Designing a minibinder for the acyl-CoA thioester hydrolase YbgC

The target, YbgC from an unclassified Candidatus Izimaplasma: MIHKKKLELRYSDSDQMGVVYHANYFSFFEQGRTEMLKAFGIDYYEIENRGFIFPVRDVNCTYLKSVRLGEEIYVVTSIVKITKVRIDFSHELVTSNNELKAKGNTSIISVRKNDFSIAKMDIYLPEVYALKDKIK

The starting binder, 63 residues long: RNSDKIEKLTVNISFDYPKDRISMRLIFDFENGGRVIIDFVLPLSERDKVLEIVREAIRLFEQ

The two are predicted to dock like this:
Amino acid sequence: MIHKKKLELRYSDSDQMGVVYHANYFSFFEQGRTEMLKAFGIDYYEIENRGFIFPVRDVNCTYLKSVRLGEEIYVVTSIVKITKVRIDFSHELVTSNNELKAKGNTSIISVRKNDFSIAKMDIYLPEVYALKDKIK
Amino acid sequence: RNSDKIEKLTVNISFDYPKDRISMRLIFDFENGGRVIIDFVLPLSERDKVLEIVREAIRLFEQ
Repeated sequence: MIHKKKLELRYSDSDQMGVVYHANYFSFFEQGRTEMLKAFGIDYYEIENRGFIFPVRDVNCTYLKSVRLGEEIYVVTSIVKITKVRIDFSHELVTSNNELKAKGNTSIISVRKNDFSIAKMDIYLPEVYALKDKIK
Repeated sequence: RNSDKIEKLTVNISFDYPKDRISMRLIFDFENGGRVIIDFVLPLSERDKVLEIVREAIRLFEQ
């Protein structure tokens, strides 16, 4: 189960030398997983309106090659694992030629917005937990 | 031969919300085979500093 999103790189995404801020890569990862979930009928903001959020527990990024303004860059997102409390994603930043610029992983956890207590998805977000059957 | 050049940078960040802790590990791999590992531990309120440290690490990587 793979999702590919074209990134819209802007001047504000880069330093004065035209090098894309690598801290923004975590934002690029977040954009990828948000759109992937929406493509599978999971509205992240609707879930928040129901009182649940998905803070990041872990994130990593391995930087291999620089990204410059003007390059056509995509974030490729995969769901690796879904447990009752956690969703694990894999990310790649690639060019239109599939040249790998960076790769990483993100784990997000399901919690109640008001107190950050764990919210088991099999109980409170069964539509999200059901996605586990689609990641083969 | 670019023996002092950074070949890749790996950033690992973990958030422990009950303990109010951000743990970050930077791994610099050099073309000569050398490796430098730098660890940071900060409270969640210092999240902006985590982003600044990552930005500086990337500037070293891009040299």

The site centres on a target strand running from R57 to Y63. The binder's first strand pairs with it, with backbone hydrogen bonds from binder L9, V11, I13 and F15 to target Y63, C61, V59 and R57, respectively. At one end, binder loop residue Y17 lies among target P55, V56, I109 and F116. At the other, the binder's helix brings I58, F61 and E62 up to target H22, Y63, L64 and S66.

All structures and binding effects here are computed, not measured. Each step makes an edit to the parent sequence, meaning the best design so far.

1. Is N to F at position 12 likely to make the binder stickier toward the target? Result: No, likely unchanged. This strand residue rests against target N60 whether it is asparagine or phenylalanine, and the ring finds no additional partner. Binder T10 gains packing against target T62, but the parent sequence stays as it is.

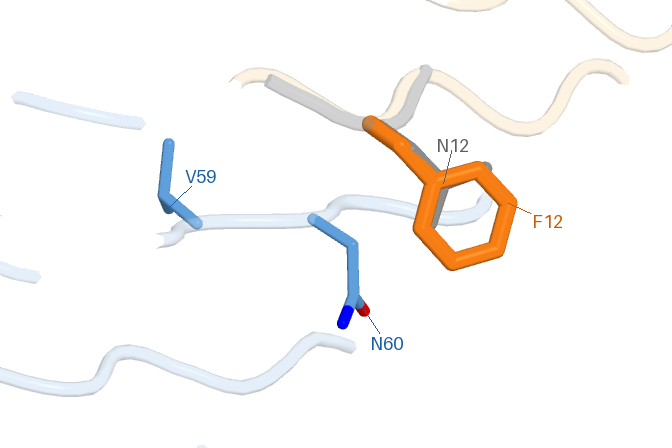
N to F at position 12, with the old side chain in gray, the new one in orange, and target V59 and N60 in blue. In every panel, a dashed line is a polar contact in that particular model; only those that persist from model to model count as bonds in the text.

2. In your view, is F to R at position 61 a gain or a loss for binding? Result: Seemingly neither; a predicted wash. Like phenylalanine, arginine reaches from the helix to target Y63 and L64, and it also hydrogen bonds to their backbone. Those bonds may only repay the cost of drawing a charged group out of water. The edit is not kept.

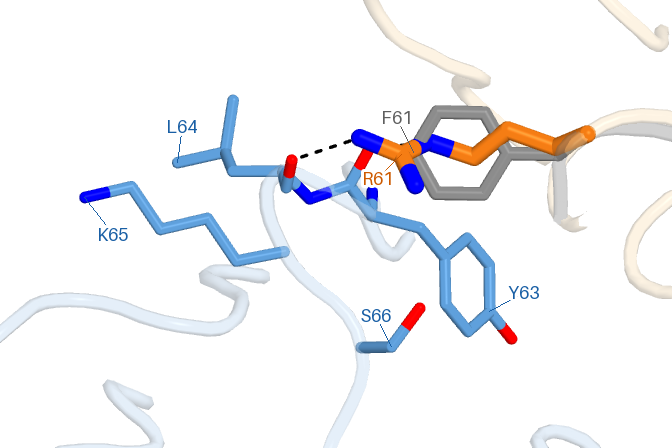
F to R at position 61, beside target Y63, L64, K65 and S66.

3. Is this binder improved by I to M at position 58? Result: It appears not; predicted binding holds level. In the helix, isoleucine touches target H22 and Y63, while methionine retains only H22. Elsewhere, binder V11, V54 and E62 pick up contacts with target F26, A23 and V19, respectively. The gains and the loss may cancel, and I58 stays.

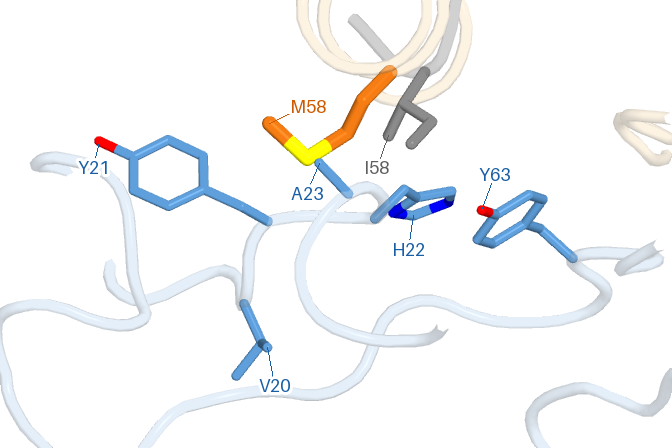
I to M at position 58, near target H22, A23 and Y63.

4. Evaluate R to W at position 55: better binder, worse binder, or equivalent? Result: Equivalent, as modelled. The arginine on the helix has no lasting partner, whereas tryptophan reaches target Y21, and binder V11 and L51 meet target F26 and A23. However, binder I58 loses target Y63, and binder F61 loses both Y63 and L64. One patch seems to be traded for another, and the edit is dropped.

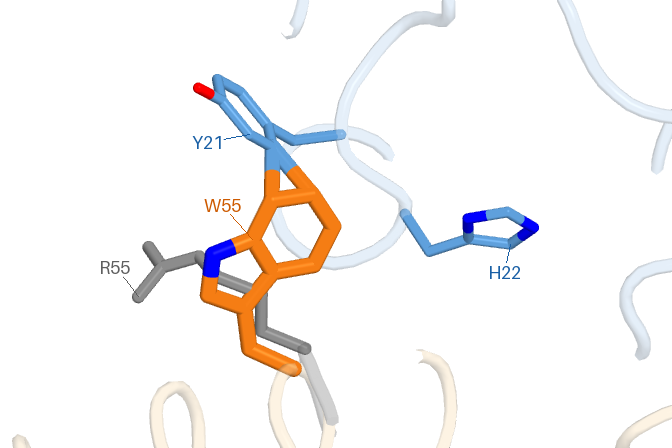
R to W at position 55, with target Y21 and H22.

5. Does I to F at position 58 favour or disfavour binding to the target? Result: It is predicted to do neither. The ring touches target H22 and Y63 just as isoleucine does. Binder T10, V11 and L51 gain packing with target T62, F26 and A23, but binder F61 loses target Y63 and L64. Extra bulk here seems merely to redistribute contacts, so the parent sequence stands.

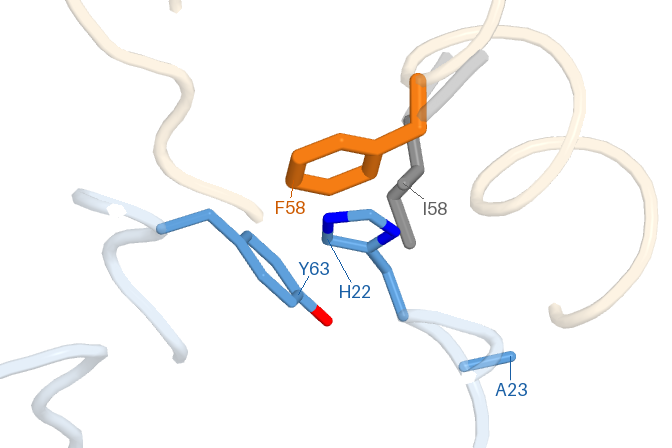
I to F at position 58, with target H22, A23 and Y63.

6. Is S to L at position 14 likely to make the binder stickier? Result: No, likely less sticky. Serine on the binder strand hydrogen bonds to target D58. Leucine cannot make that bond and leans on target R57 instead. A greasy contact is probably a poor substitute for a hydroxyl beside these charged residues, and S14 is retained.

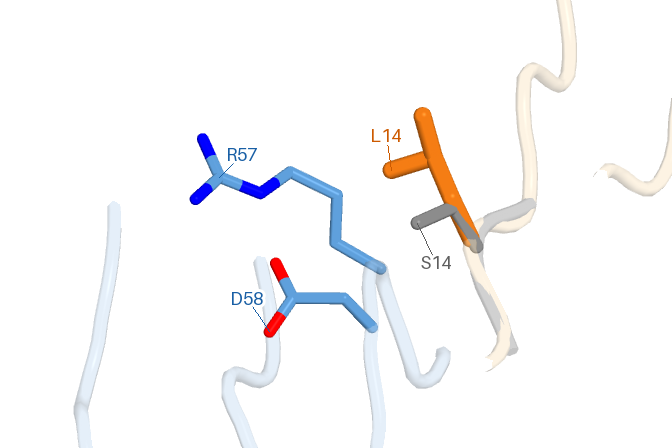
S to L at position 14, next to target R57 and D58.

7. Would you call N to H at position 12 a gain or a loss for binding? Result: Seemingly neither; the prediction is a wash. Histidine lies against target N60, as asparagine and phenylalanine do. With such different side chains faring alike, this contact appears undemanding. The parent sequence keeps N12.

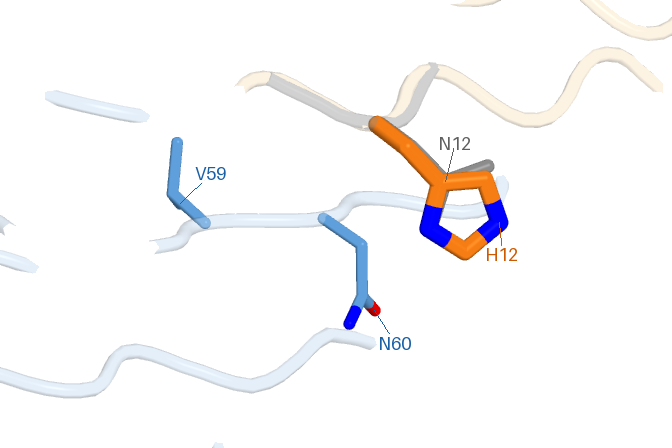
N to H at position 12, next to target V59 and N60.

8. Is this binder improved by I to E at position 13? Result: It appears not; computed binding is about the same. Glutamate preserves both the packing with target F26 and V59 and the backbone bond to V59, which may be why a charge is tolerated beside nonpolar residues. Binder V11 and L51 gain target F26 and A23, while binder Y17 loses target I109 and binder F61 loses target Y63 and L64. The edit is not carried forward.

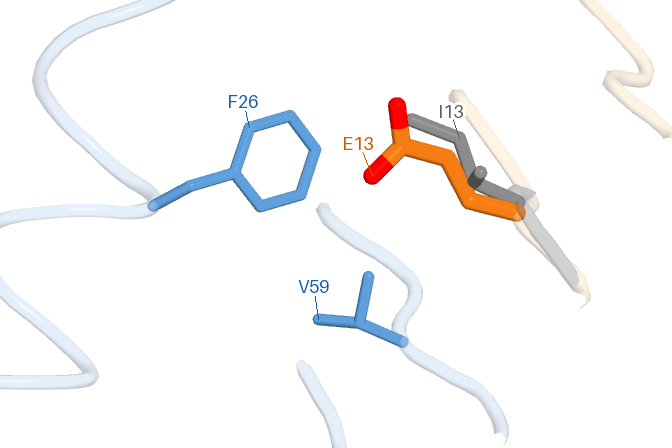
I to E at position 13, with target F26 and V59.

9. Evaluate F to W at position 61: better binder, worse binder, or equivalent? Result: A better binder, by prediction. Phenylalanine covers target Y63 and L64, and tryptophan holds both while extending to H22, K65 and S66. Its broader ring system plausibly bridges the target's strand, loop and helix. Binder V11 also gains target F26, though that contact appears in earlier steps without a net benefit. W61 enters the parent sequence.

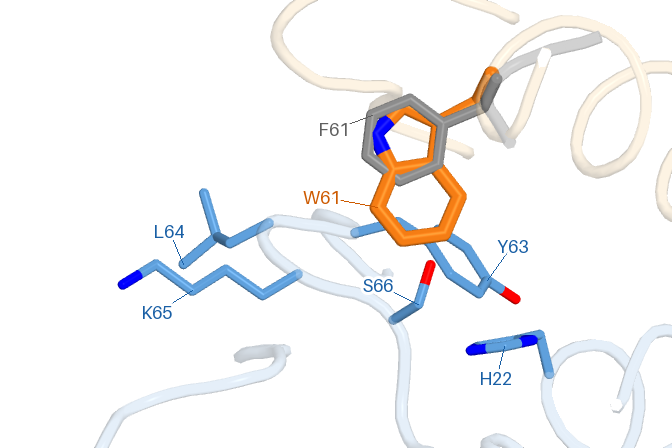
F to W at position 61, among target H22, Y63, L64, K65 and S66.

10. Does Y to T at position 17 favour or disfavour binding? Result: It is predicted to disfavour binding. From the binder loop, tyrosine nestles against target P55, V56, I109 and F116 and hydrogen bonds to the V56 backbone. Threonine touches only F116. Although it too has a hydroxyl, it is probably too short to fill this largely nonpolar patch or reach the backbone. Y17 stays.

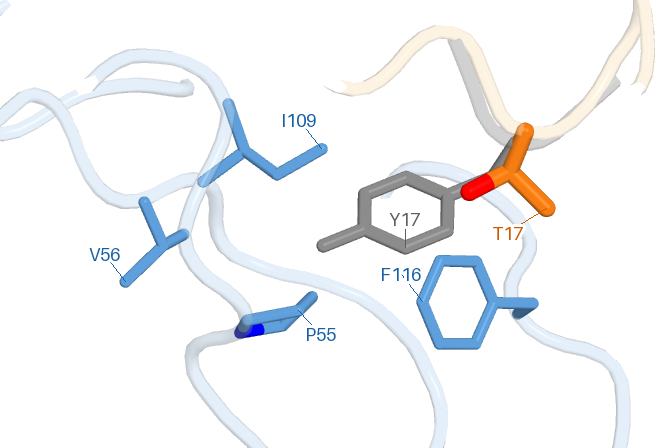
Y to T at position 17, among target P55, V56, I109 and F116.

11. Is W to V at position 61 likely to make the binder stickier toward the target? Result: No, likely far less sticky. Tryptophan's contacts with target H22 and Y63 through S66 disappear, and valine makes no persistent ones of its own. Since arginine can stand in for phenylalanine here, reach seems to matter more than hydrophobicity alone. The parent sequence keeps W61.

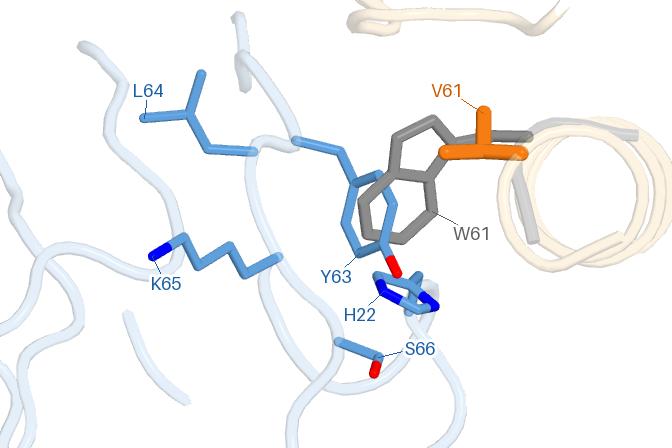
W to V at position 61, with target H22 and Y63 through S66.

12. In your view, is V to Y at position 54 a gain or a loss for binding? Result: Seemingly a loss, as computed. Valine on the helix only grazes target F26 and Y63. Tyrosine presses against both, adds target A23 and hydrogen bonds to Y63, but binder I13 loses its packing with target V59. The large ring may crowd the paired strands, at a cost its new contacts cannot cover. V54 remains.

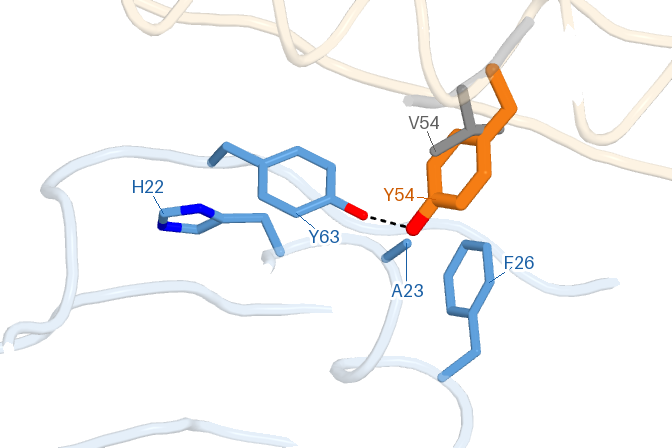
V to Y at position 54, near target H22, A23, F26 and Y63.

13. Is this binder improved by I to W at position 13? Result: It appears not; predicted binding worsens. Both side chains touch target F26 and V59, and the backbone bond to V59 persists, so the contacts do not explain the decline. Given that glutamate is tolerated, bulk is a possible cause. The edit is set aside.

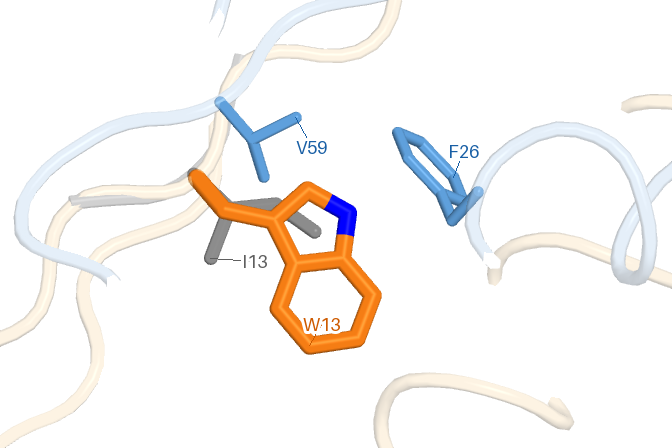
I to W at position 13, beside target F26 and V59.

14. Evaluate V to L at position 11: better binder, worse binder, or equivalent? Result: A worse binder, as modelled. Leucine retains valine's contacts with target F26 and Y63 and its backbone bond to target C61, but neighbouring binder N12 loses target N60. Valine branches close to the backbone, a shape that suits strands, so leucine may sit less comfortably in this one. V11 stays.

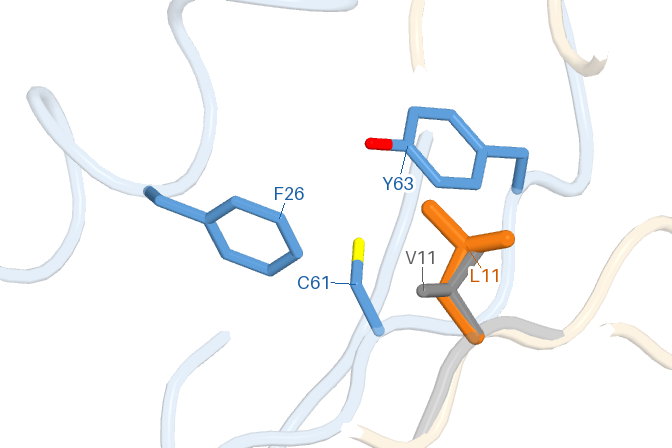
V to L at position 11, with target F26, C61 and Y63.

15. Does R to Y at position 59 favour or disfavour binding to the target? Result: It is expected to do neither. In this parent sequence, neither arginine nor tyrosine at this helix position stays in touch with the target, so exchanging a charge for a ring presumably has little to act on. R59 is retained.

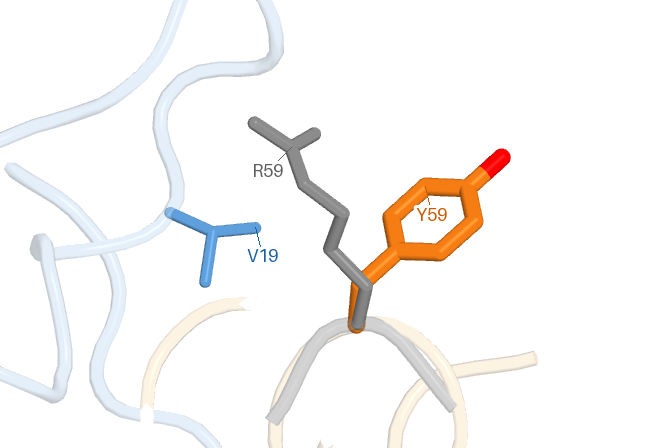
R to Y at position 59, with target V19.

16. Is E to L at position 62 likely to make the binder stickier? Result: Yes, likely stickier. Glutamate, near the end of the helix, hydrogen bonds to target H22. Leucine gives up that bond and settles against target M17 and V19, and binder I58 also reaches V19. Binder V11 loses target Y63 and binder I13 loses target F26, but covering the nonpolar patch appears to outweigh these losses. L62 joins W61 in the parent sequence.

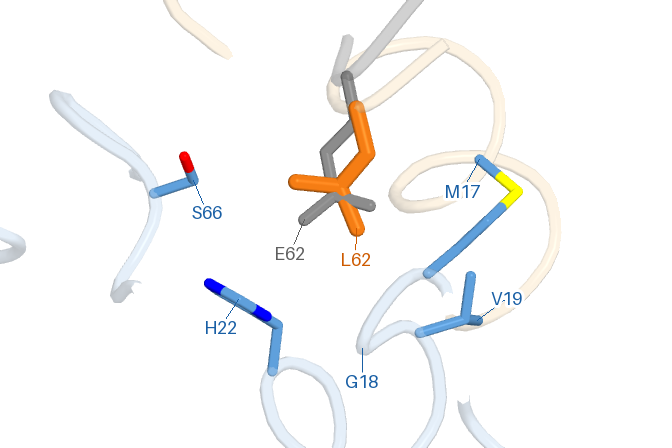
E to L at position 62, with target M17, V19, H22 and S66.

17. Would you call L to M at position 51 a gain or a loss for binding? Result: Seemingly neither; a computed wash. Leucine on the helix just brushes target A23, and methionine brushes both A23 and F26. These similarly sized nonpolar residues probably bury too little target surface for the difference to matter. L51 stays.

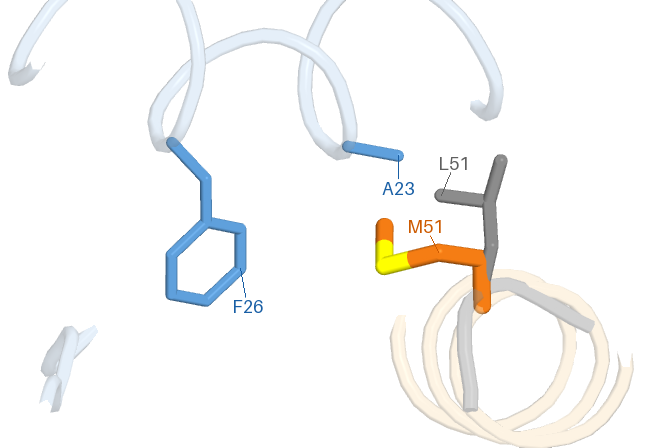
L to M at position 51, near target A23 and F26.

18. Is this binder improved by R to Y at position 47? Result: It appears not; predicted binding is essentially unchanged. Neither side chain makes a sustained contact, and this part of the helix seems too far from the target to contribute. The parent sequence is left as it is.

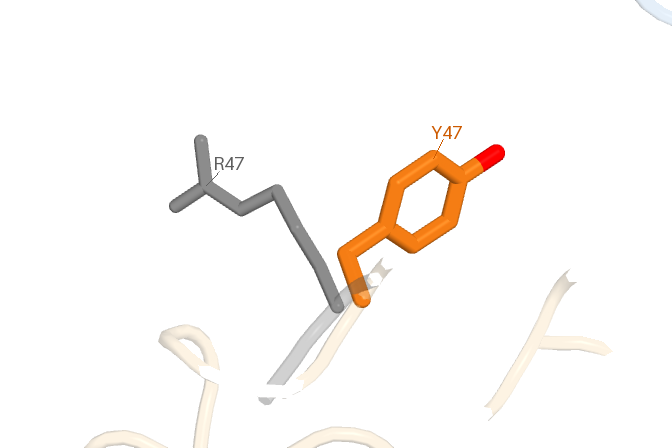
R to Y at position 47, with no target residue close enough to be drawn.

The best design overall carries F to W at position 61 and E to L at position 62. It is predicted to bind far better than the starting binder, and its interface is modelled with confidence.

Its sequence: RNSDKIEKLTVNISFDYPKDRISMRLIFDFENGGRVIIDFVLPLSERDKVLEIVREAIRLWLQ

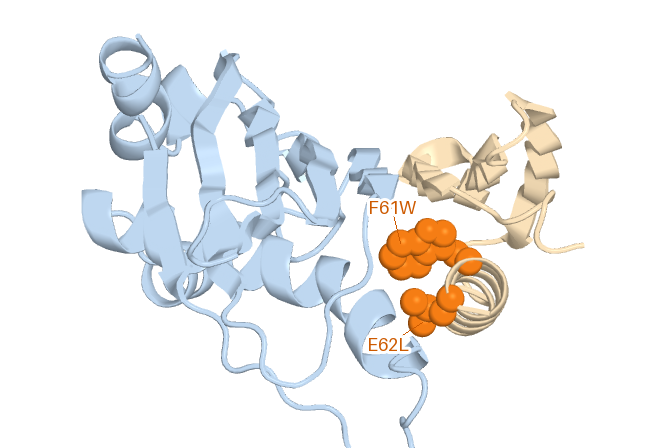
The whole final complex, with the target in pale blue, the binder in pale orange, and the edited side chains W61 and L62 as orange spheres.

What does this target want from a binder? The predictions favour a strand paired with target R57 to Y63 through the backbone of binder positions 9, 11, 13 and 15. Along it, they prefer valine to leucine at 11, a moderately sized residue to tryptophan at 13, and serine to leucine at 14, where a hydroxyl can bond to target D58. In the following loop they favour tyrosine at 17, which spans target P55, V56, I109 and F116 as threonine cannot.

On the helix, the predictions favour a broad aromatic side chain at 61, with tryptophan covering target H22 and Y63 through S66, and a nonpolar leucine at 62 against target M17 and V19. Binder I58 supports this patch, and R55 and R59 also touch it in the final design. Shrinking position 61 to valine is the edit most clearly to avoid, and enlarging position 54 to tyrosine is disfavoured despite its added contacts. Binder positions 12, 47, 51, 55, 58 and 59 accept the replacements tried, with no predicted gain.